Engineer: This site mixes greasy helix and strand side chains with charged residues and loops at both chain ends, so a binder has to cover nonpolar surface without stranding polar groups. The target is a Roadblock/LAMTOR2 domain-containing protein from a Euryarchaeota archaeon.

Its sequence is: MMTTESMKIESVFDRIFDRAMRSQPQIQDILLGSDQGLVVAFKSTVKGKEARLAALAPVLADAGETLFGEVGLSPLGEILLLGNDGTMYLARLKSAPVFLLIAAKGQVNVGLLRMLASEIEAEASDVLRTLLR

The starting nanobody is: QVQLQESGGGLVQAGGSLRLSCAASGRTSNIPEMGWYRQAPGKERELVATINIFGQKNYADSVRGRFTIARDNAKNTVYLQMNSLNPEDTAVYYCNARLADLEREETYDYWGQGTQVTVSS

Predicted structure:
């Protein structure tokens, strides 16, 4: 059972992200960024990059939606960047006007990233709704 | 636990512009809402503009279209761009940060010390 301090907004995001990172140690960054490019919450093994990541998320999503539209597809669901030494997952959440970005080092199963993203959104939904009000 | 420091105030001629900044320090991550309020001599403090953590904005009618609020969540800083200033905008401008405690269902307001804006005709 968590203490009263665990219900503070900062503690909720920390707990959610820590649990995800502990379950998958390859995760390097987790970001919730607004659709206007603002940092909502961030956890990383490397600091100082959250503002740039948050600013890039809507740009990437807009570019992806544009590509989908050019070939008659819509709407964009998620974006996966598969690199030689890492993977990034980006999706728009349903519960708030935010994107979830997960960056992982090394090989990570894509289905696992989707499952983690769904769990993170479910766990964060109440706090995100509170922040909207 | 949160400290707010305003800057950018001063004297400006009517029709001019100023940009206010307010940096939050201390325990500042995930601040749900930040904003600017002002108080002219002999008047009550009034809302000027607010911006929540997602970037959704609210303005007083008297400044809509002339003032723009913005925030940089990574720097825990809120800005107020004030254009087309008139003498009625003369006031002390205060930065506000509103935090929330989900367990107690309470909000906590923190205030800066204020920065003077004077608009001469």

Analyst: Every structure and binding effect here is computed, with nothing measured in an assay. Numbering is sequential along each chain, not by an antibody scheme. Initially, binder Phe54 in CDR2 nestles among target residues including Val40, Val98, Leu128 and Leu131. CDR1 meets target Lys8 through Glu10, while Leu102 in CDR3 touches target Met7, Ile9, Val127 and Thr130. Each design is made from, and compared with, the best so far, called the parent sequence.

Engineer: Does Gly55Thr render the nanobody less effective at binding?

Analyst: Yes, it is predicted to be far less effective, so the parent stays. This CDR2 glycine only grazes target Gln36 and Leu38, yet the threonine design has no reliable placement. The loop may need glycine's small size or backbone freedom.

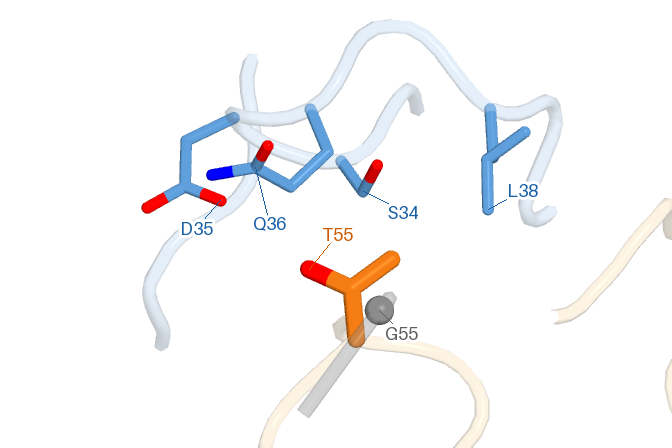
Gly55Thr, with the old residue gray, the new one orange, and target Ser34, Asp35, Gln36 and Leu38 blue. Each close-up shows one of several predicted models, with close polar atoms joined by dashes; the text goes by what most predictions agree on, which may be fewer bonds.

Engineer: Is binding impaired by Ser29Ile/Phe54Pro?

Analyst: Yes, predicted binding is severely impaired, and both mutations are dropped. No convincing complex emerges. Ser29 in CDR1 only skims target Glu10, whereas Phe54 fills a hydrophobic pocket and hydrogen bonds through its backbone to target Ser34. Proline removes the aromatic ring and constrains the backbone, a plausible cause, though neither mutation is tested alone.

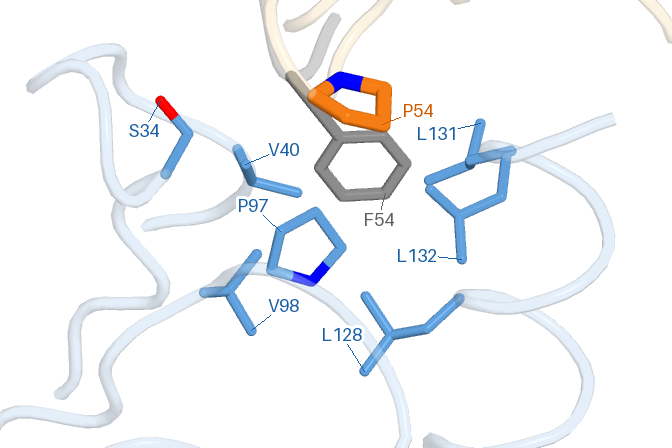
Phe54Pro laid onto the parent's pose, with target Ser34, Val40, Val98, Leu128 and Leu131.

Engineer: I only have budget for improvements. Does Pro32Asn/Gln56Arg qualify?

Analyst: It qualifies; predicted binding goes up, and this becomes the parent sequence. In CDR1, Pro32 rests against target Ile9 and Leu131; asparagine keeps the Leu131 contact and hydrogen bonds to its backbone. In CDR2, Gln56 hardly engages, while arginine forms a salt bridge with target Asp35 and lies against Pro97.

The pose also shifts. Binder Asn30 trades a backbone bond with target Val40 for bonds to the Met7 and Ile9 backbone, binder Arg98 bonds to the backbone of target Arg133, and binder Arg27 escapes the like charge of target Lys8. Neither mutation can take sole credit.

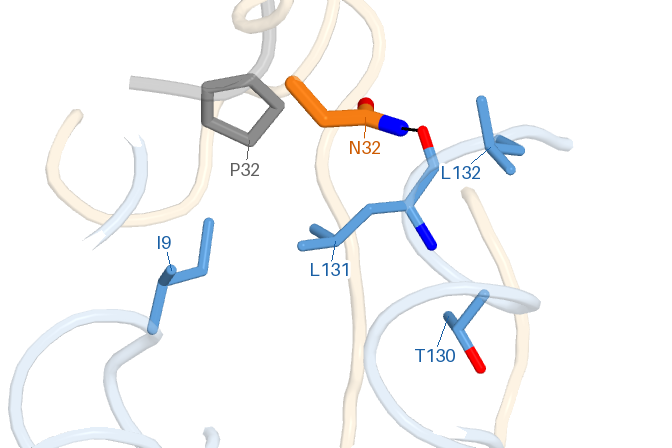
Pro32Asn with target Ile9, Thr130, Leu131 and Leu132.

Engineer: Before I order Glu103Asp/Glu105Gly, does it hurt binding?

Analyst: No, it is predicted to be essentially neutral, so the parent stands. In CDR3, Asp103 settles against target Met7, which glutamate only brushes. Gly105 keeps the backbone bond to target Arg133 but loses both a salt bridge with Arg129 and an unfavorable approach to Asp126. Those changes may cancel.

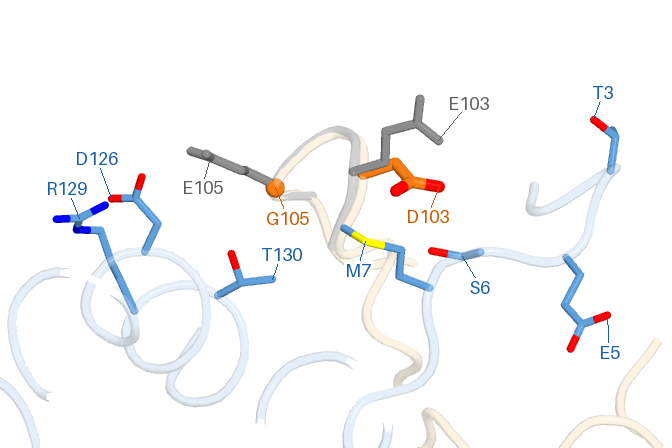
Glu103Asp/Glu105Gly with target Thr3, Met7, Asp126 and Arg129.

Engineer: Is the Ile53Val design a stronger binder than the parent sequence, or a weaker one?

Analyst: A weaker one in the prediction, so Ile53 stays. This CDR2 isoleucine leans on target Leu131, while valine makes only glancing contact with Leu38. Being a carbon shorter probably leaves it short of that nonpolar surface.

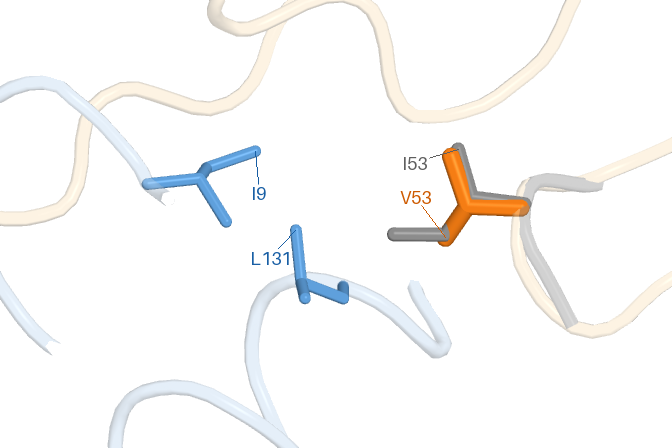
Ile53Val with target Ile9 and Leu131.

Engineer: What happens to affinity when Ile53Asn is introduced?

Analyst: Predicted affinity falls sharply, and the mutation is discarded. Where isoleucine reaches target Leu131, the asparagine design cannot be positioned with confidence. A polar amide likely suits this greasy neighborhood even less than a shortened hydrocarbon does.

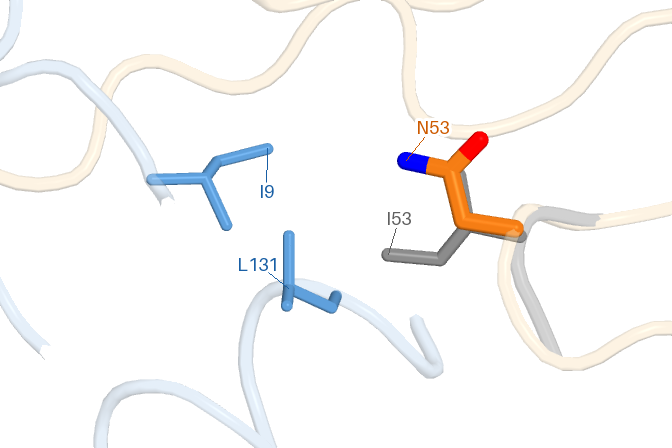
Ile53Asn with target Ile9 and Leu131.

Engineer: Does Asn32Ser make the binder less effective?

Analyst: No, it is predicted to be more effective, and it becomes the parent sequence. Serine stays against target Leu131 but gives up the hydrogen bond to its backbone, so that bond appears dispensable. Binder Ile53 also slips off Leu131. Meanwhile, binder Leu99 and Asp101 meet target Met2, and binder Tyr108 bonds to the backbone of target Met1. The smaller residue may let CDR3 settle against the target's N-terminus.

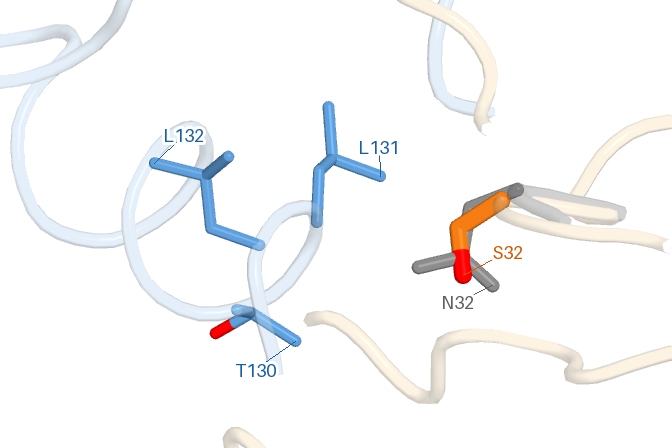
Asn32Ser with target Thr130, Leu131 and Leu132.

Engineer: Is binding impaired by Arg104Ser?

Analyst: No, modelled binding is preserved, and the parent is unchanged. Arg104 in CDR3 lies against target Thr3, while serine finds no lasting partner. Binder Asp101 picks up contact and a hydrogen bond with Thr3, which may compensate.

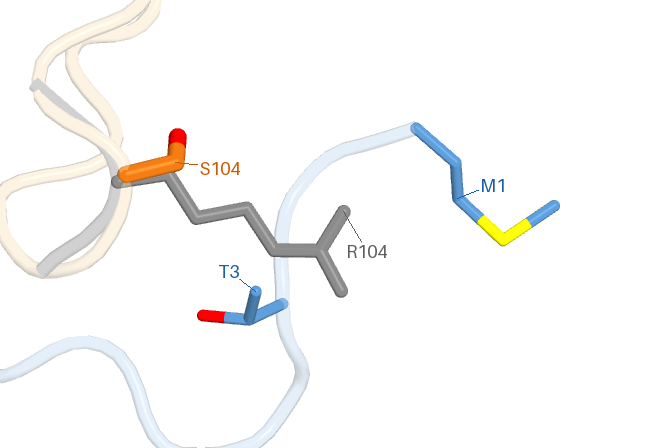
Arg104Ser with target Met1 and Thr3.

Engineer: Does Asp101Glu earn a place in a budget reserved for improvements?

Analyst: It doesn't; predicted binding is flat, so Asp101 remains. Aspartate touches target Met2, whereas the longer glutamate only skirts Thr3 and Ser6, and binder Leu102 loses target Val12. These small losses seem tolerable.

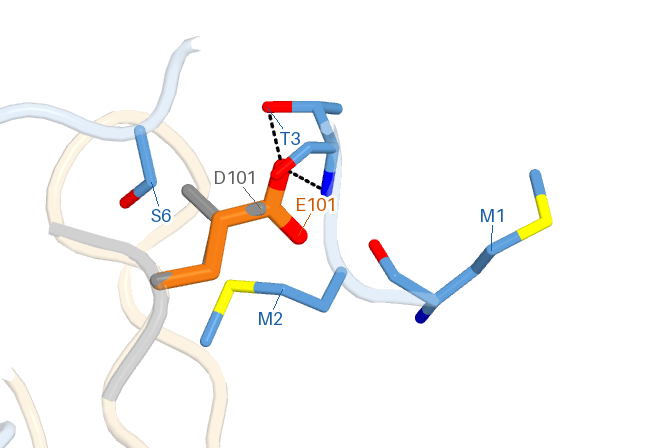
Asp101Glu with target Met1, Met2, Thr3 and Ser6.

Engineer: Before Asn30Ser/Ser32Asn goes on the order sheet, does it hurt binding?

Analyst: Yes, predicted binding suffers greatly, and the pair is set aside. In the parent, Asn30 contacts target Met2, Lys8 and Ile9 and hydrogen bonds to the Met7 and Ile9 backbone, while Ser32 touches target Leu131. The new design has no dependable binding mode. Since an earlier parent accommodates Asn32, losing the Asn30 amide is the likelier main cause, though it is not isolated.

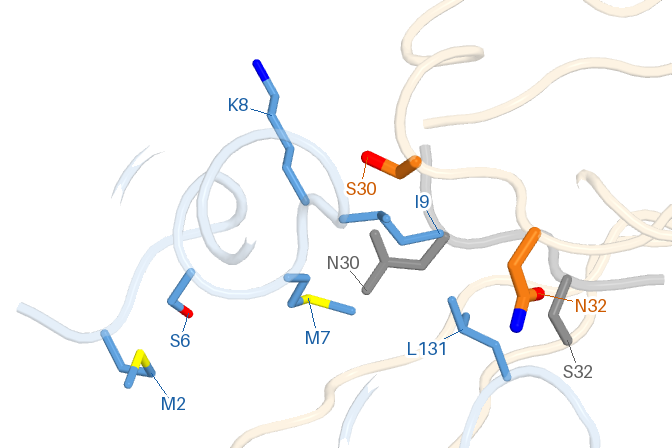
Asn30Ser/Ser32Asn with target Met2, Met7, Lys8, Ile9 and Leu131.

Engineer: Which describes Asn30Glu/Ile53Leu, stronger than the parent sequence or weaker?

Analyst: Much weaker, as modelled, so neither mutation is kept. Glu30 merely brushes target Met7 and Ile9, without the backbone bonds. Unlike asparagine, its charged side chain cannot donate a hydrogen bond, which may matter here. Leu53 makes only faint contacts, as Ile53 does in this parent, but could share the blame. Binder Phe54 also loses target Pro97, and binder Leu99 and Asp101 lose target Met2.

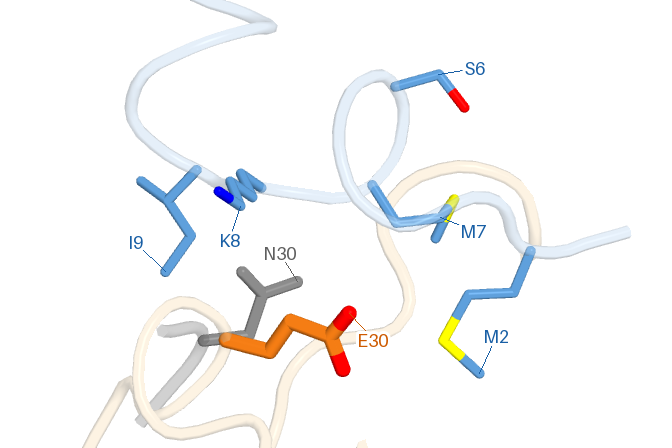
Asn30Glu with target Met2, Met7, Lys8 and Ile9.

Engineer: What happens to affinity with Glu33Gln/Glu105Leu?

Analyst: Computed affinity rises, making this the parent sequence. Glu105 sits near target Asp126, acid against acid. Leucine keeps that contact and the backbone bond to target Arg133 without the repulsion. In CDR1, Glu33 has no consistent partner, and glutamine just reaches Arg133. Elsewhere, binder Phe54 gains target Ala96, and binder Asp101 bonds to target Ser6.

The earlier Gly105 design also removes the charge, without benefit, so retaining side-chain contact may matter. Gln33 could contribute too.

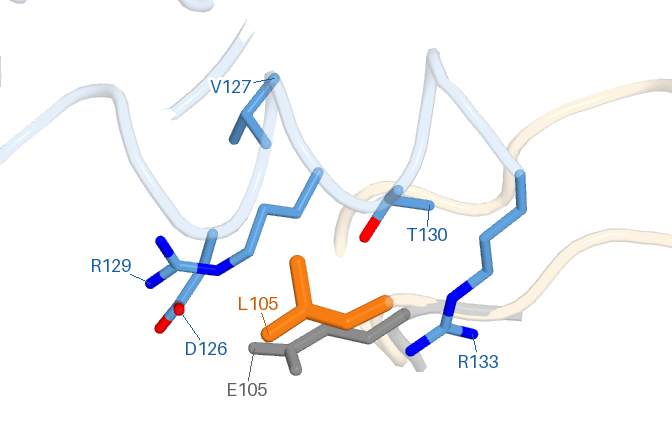
Glu105Leu with target Asp126, Arg129, Thr130 and Arg133.

Engineer: Does Arg98Gly/Leu99Arg render the binder less effective?

Analyst: Yes, far less effective by prediction, so the parent holds. In CDR3, Arg98 lies along target Arg133 and bonds to its backbone, while glycine scarcely reaches it. Arg99 exchanges leucine's contact with target Met2 for a light touch on Ser6. CDR1 also loses contacts with target Thr4 and Lys8. A new salt bridge from binder Asp109 to Arg133 apparently cannot make up for all this.

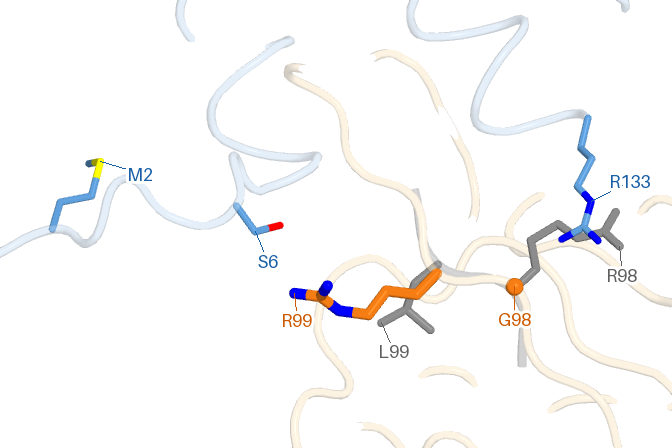
Arg98Gly/Leu99Arg with target Met2, Ser6 and Arg133.

Engineer: Is binding impaired by Leu102His?

Analyst: Yes, it is expected to be badly impaired, and Leu102 stays. Leucine tucks among target Ile9, Val12 and Val127, with its backbone bonded to Ser6. Histidine yields no trustworthy complex, probably because its flat, polar ring fits that aliphatic patch poorly.

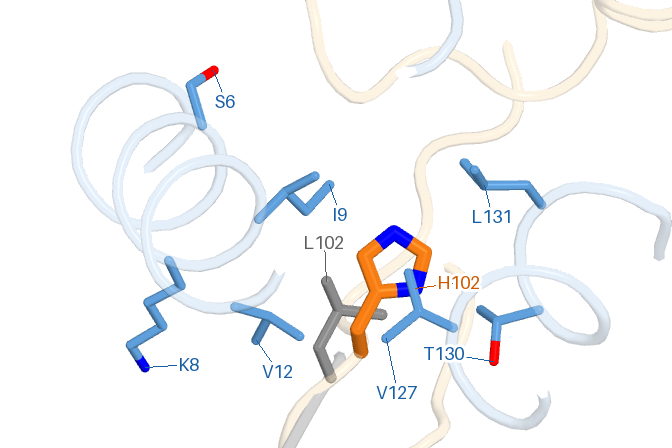
Leu102His with target Ser6, Ile9, Val12 and Val127.

Engineer: If I pay only for gains, does Leu99Arg/Thr107Ser qualify?

Analyst: It doesn't; predicted binding goes down, and the parent is retained. Arg99 loses target Met2 and finds no stable replacement. Ser107 in CDR3 bonds to the backbone of target Thr130, which threonine only grazes, but binder Asp101 loses its bonds to target Thr3 and Ser6. Both Arg99 designs suggest that Met2 prefers a nonpolar neighbor, although each carries another mutation.

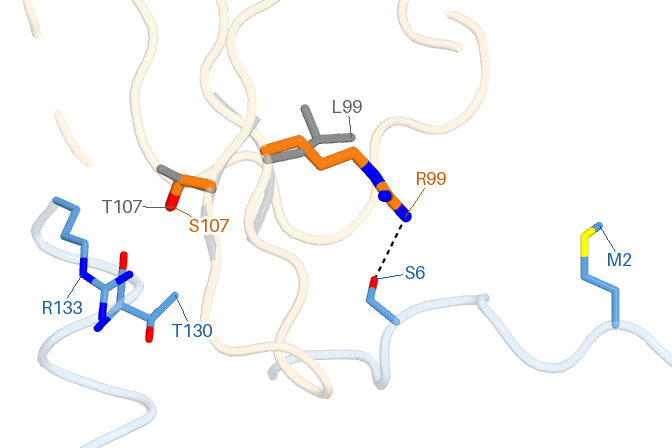
Leu99Arg/Thr107Ser with target Met2, Ser6, Thr130 and Arg133.

Engineer: Is Arg104Lys stronger or weaker than the parent sequence?

Analyst: Neither; it is predicted to bind equivalently, so Arg104 stays. Lysine swaps arginine's contact with target Thr3 for a hydrogen bond to the Met1 backbone. Together with the serine result, this suggests a tolerant position.

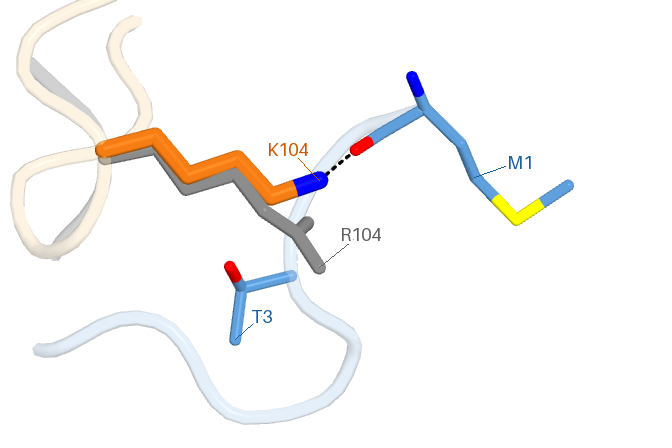
Arg104Lys with target Met1 and Thr3.

Engineer: Which design comes out best overall?

Analyst: The one carrying Pro32Ser/Glu33Gln/Gln56Arg/Glu105Leu. It is predicted to bind far better than the start, with a confidently modelled interface.

Its sequence is: QVQLQESGGGLVQAGGSLRLSCAASGRTSNISQMGWYRQAPGKERELVATINIFGRKNYADSVRGRFTIARDNAKNTVYLQMNSLNPEDTAVYYCNARLADLERLETYDYWGQGTQVTVSS

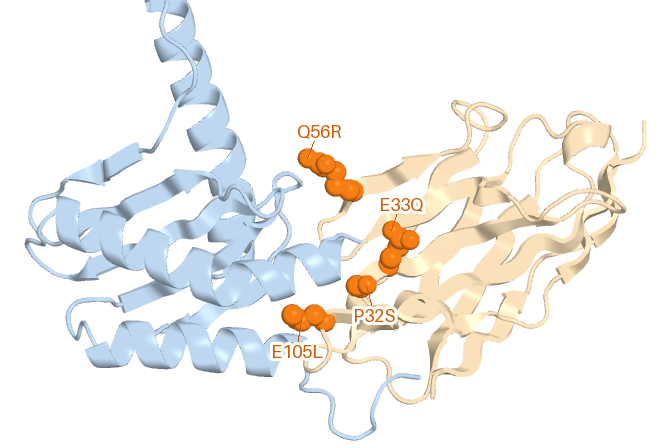
The final complex, with the target pale blue, the binder pale orange, and the side chains of Pro32Ser/Glu33Gln/Gln56Arg/Glu105Leu as orange spheres.

Engineer: What does this target want from a binder?

Analyst: The predictions favor a hydrophobic center: binder Phe54 in the target pocket around Val40, Val98 and Leu128, Leu102 against target Ile9, Val12 and Val127, isoleucine at 53, and Leu99 beside target Met2.

Around it, they favor polar side chains that grip exposed backbone, with binder Asn30 reaching target Met7 and Ile9, and binder Arg98 reaching target Arg133. A small serine beats asparagine at binder position 32. Near the target's acids, they favor Arg56 opposite Asp35 and an uncharged Leu105 beside Asp126, the latter accompanied by Gln33. Binder position 104 is permissive, and 101 accepts either acid.

They disfavor threonine in place of Gly55, a shorter or polar residue at 53, and histidine at 102. Replacing Asn30, Phe54, Arg98 or Leu99 also looks risky, although that evidence, like the support for Gln33, Arg56 and Leu105, comes from paired mutations.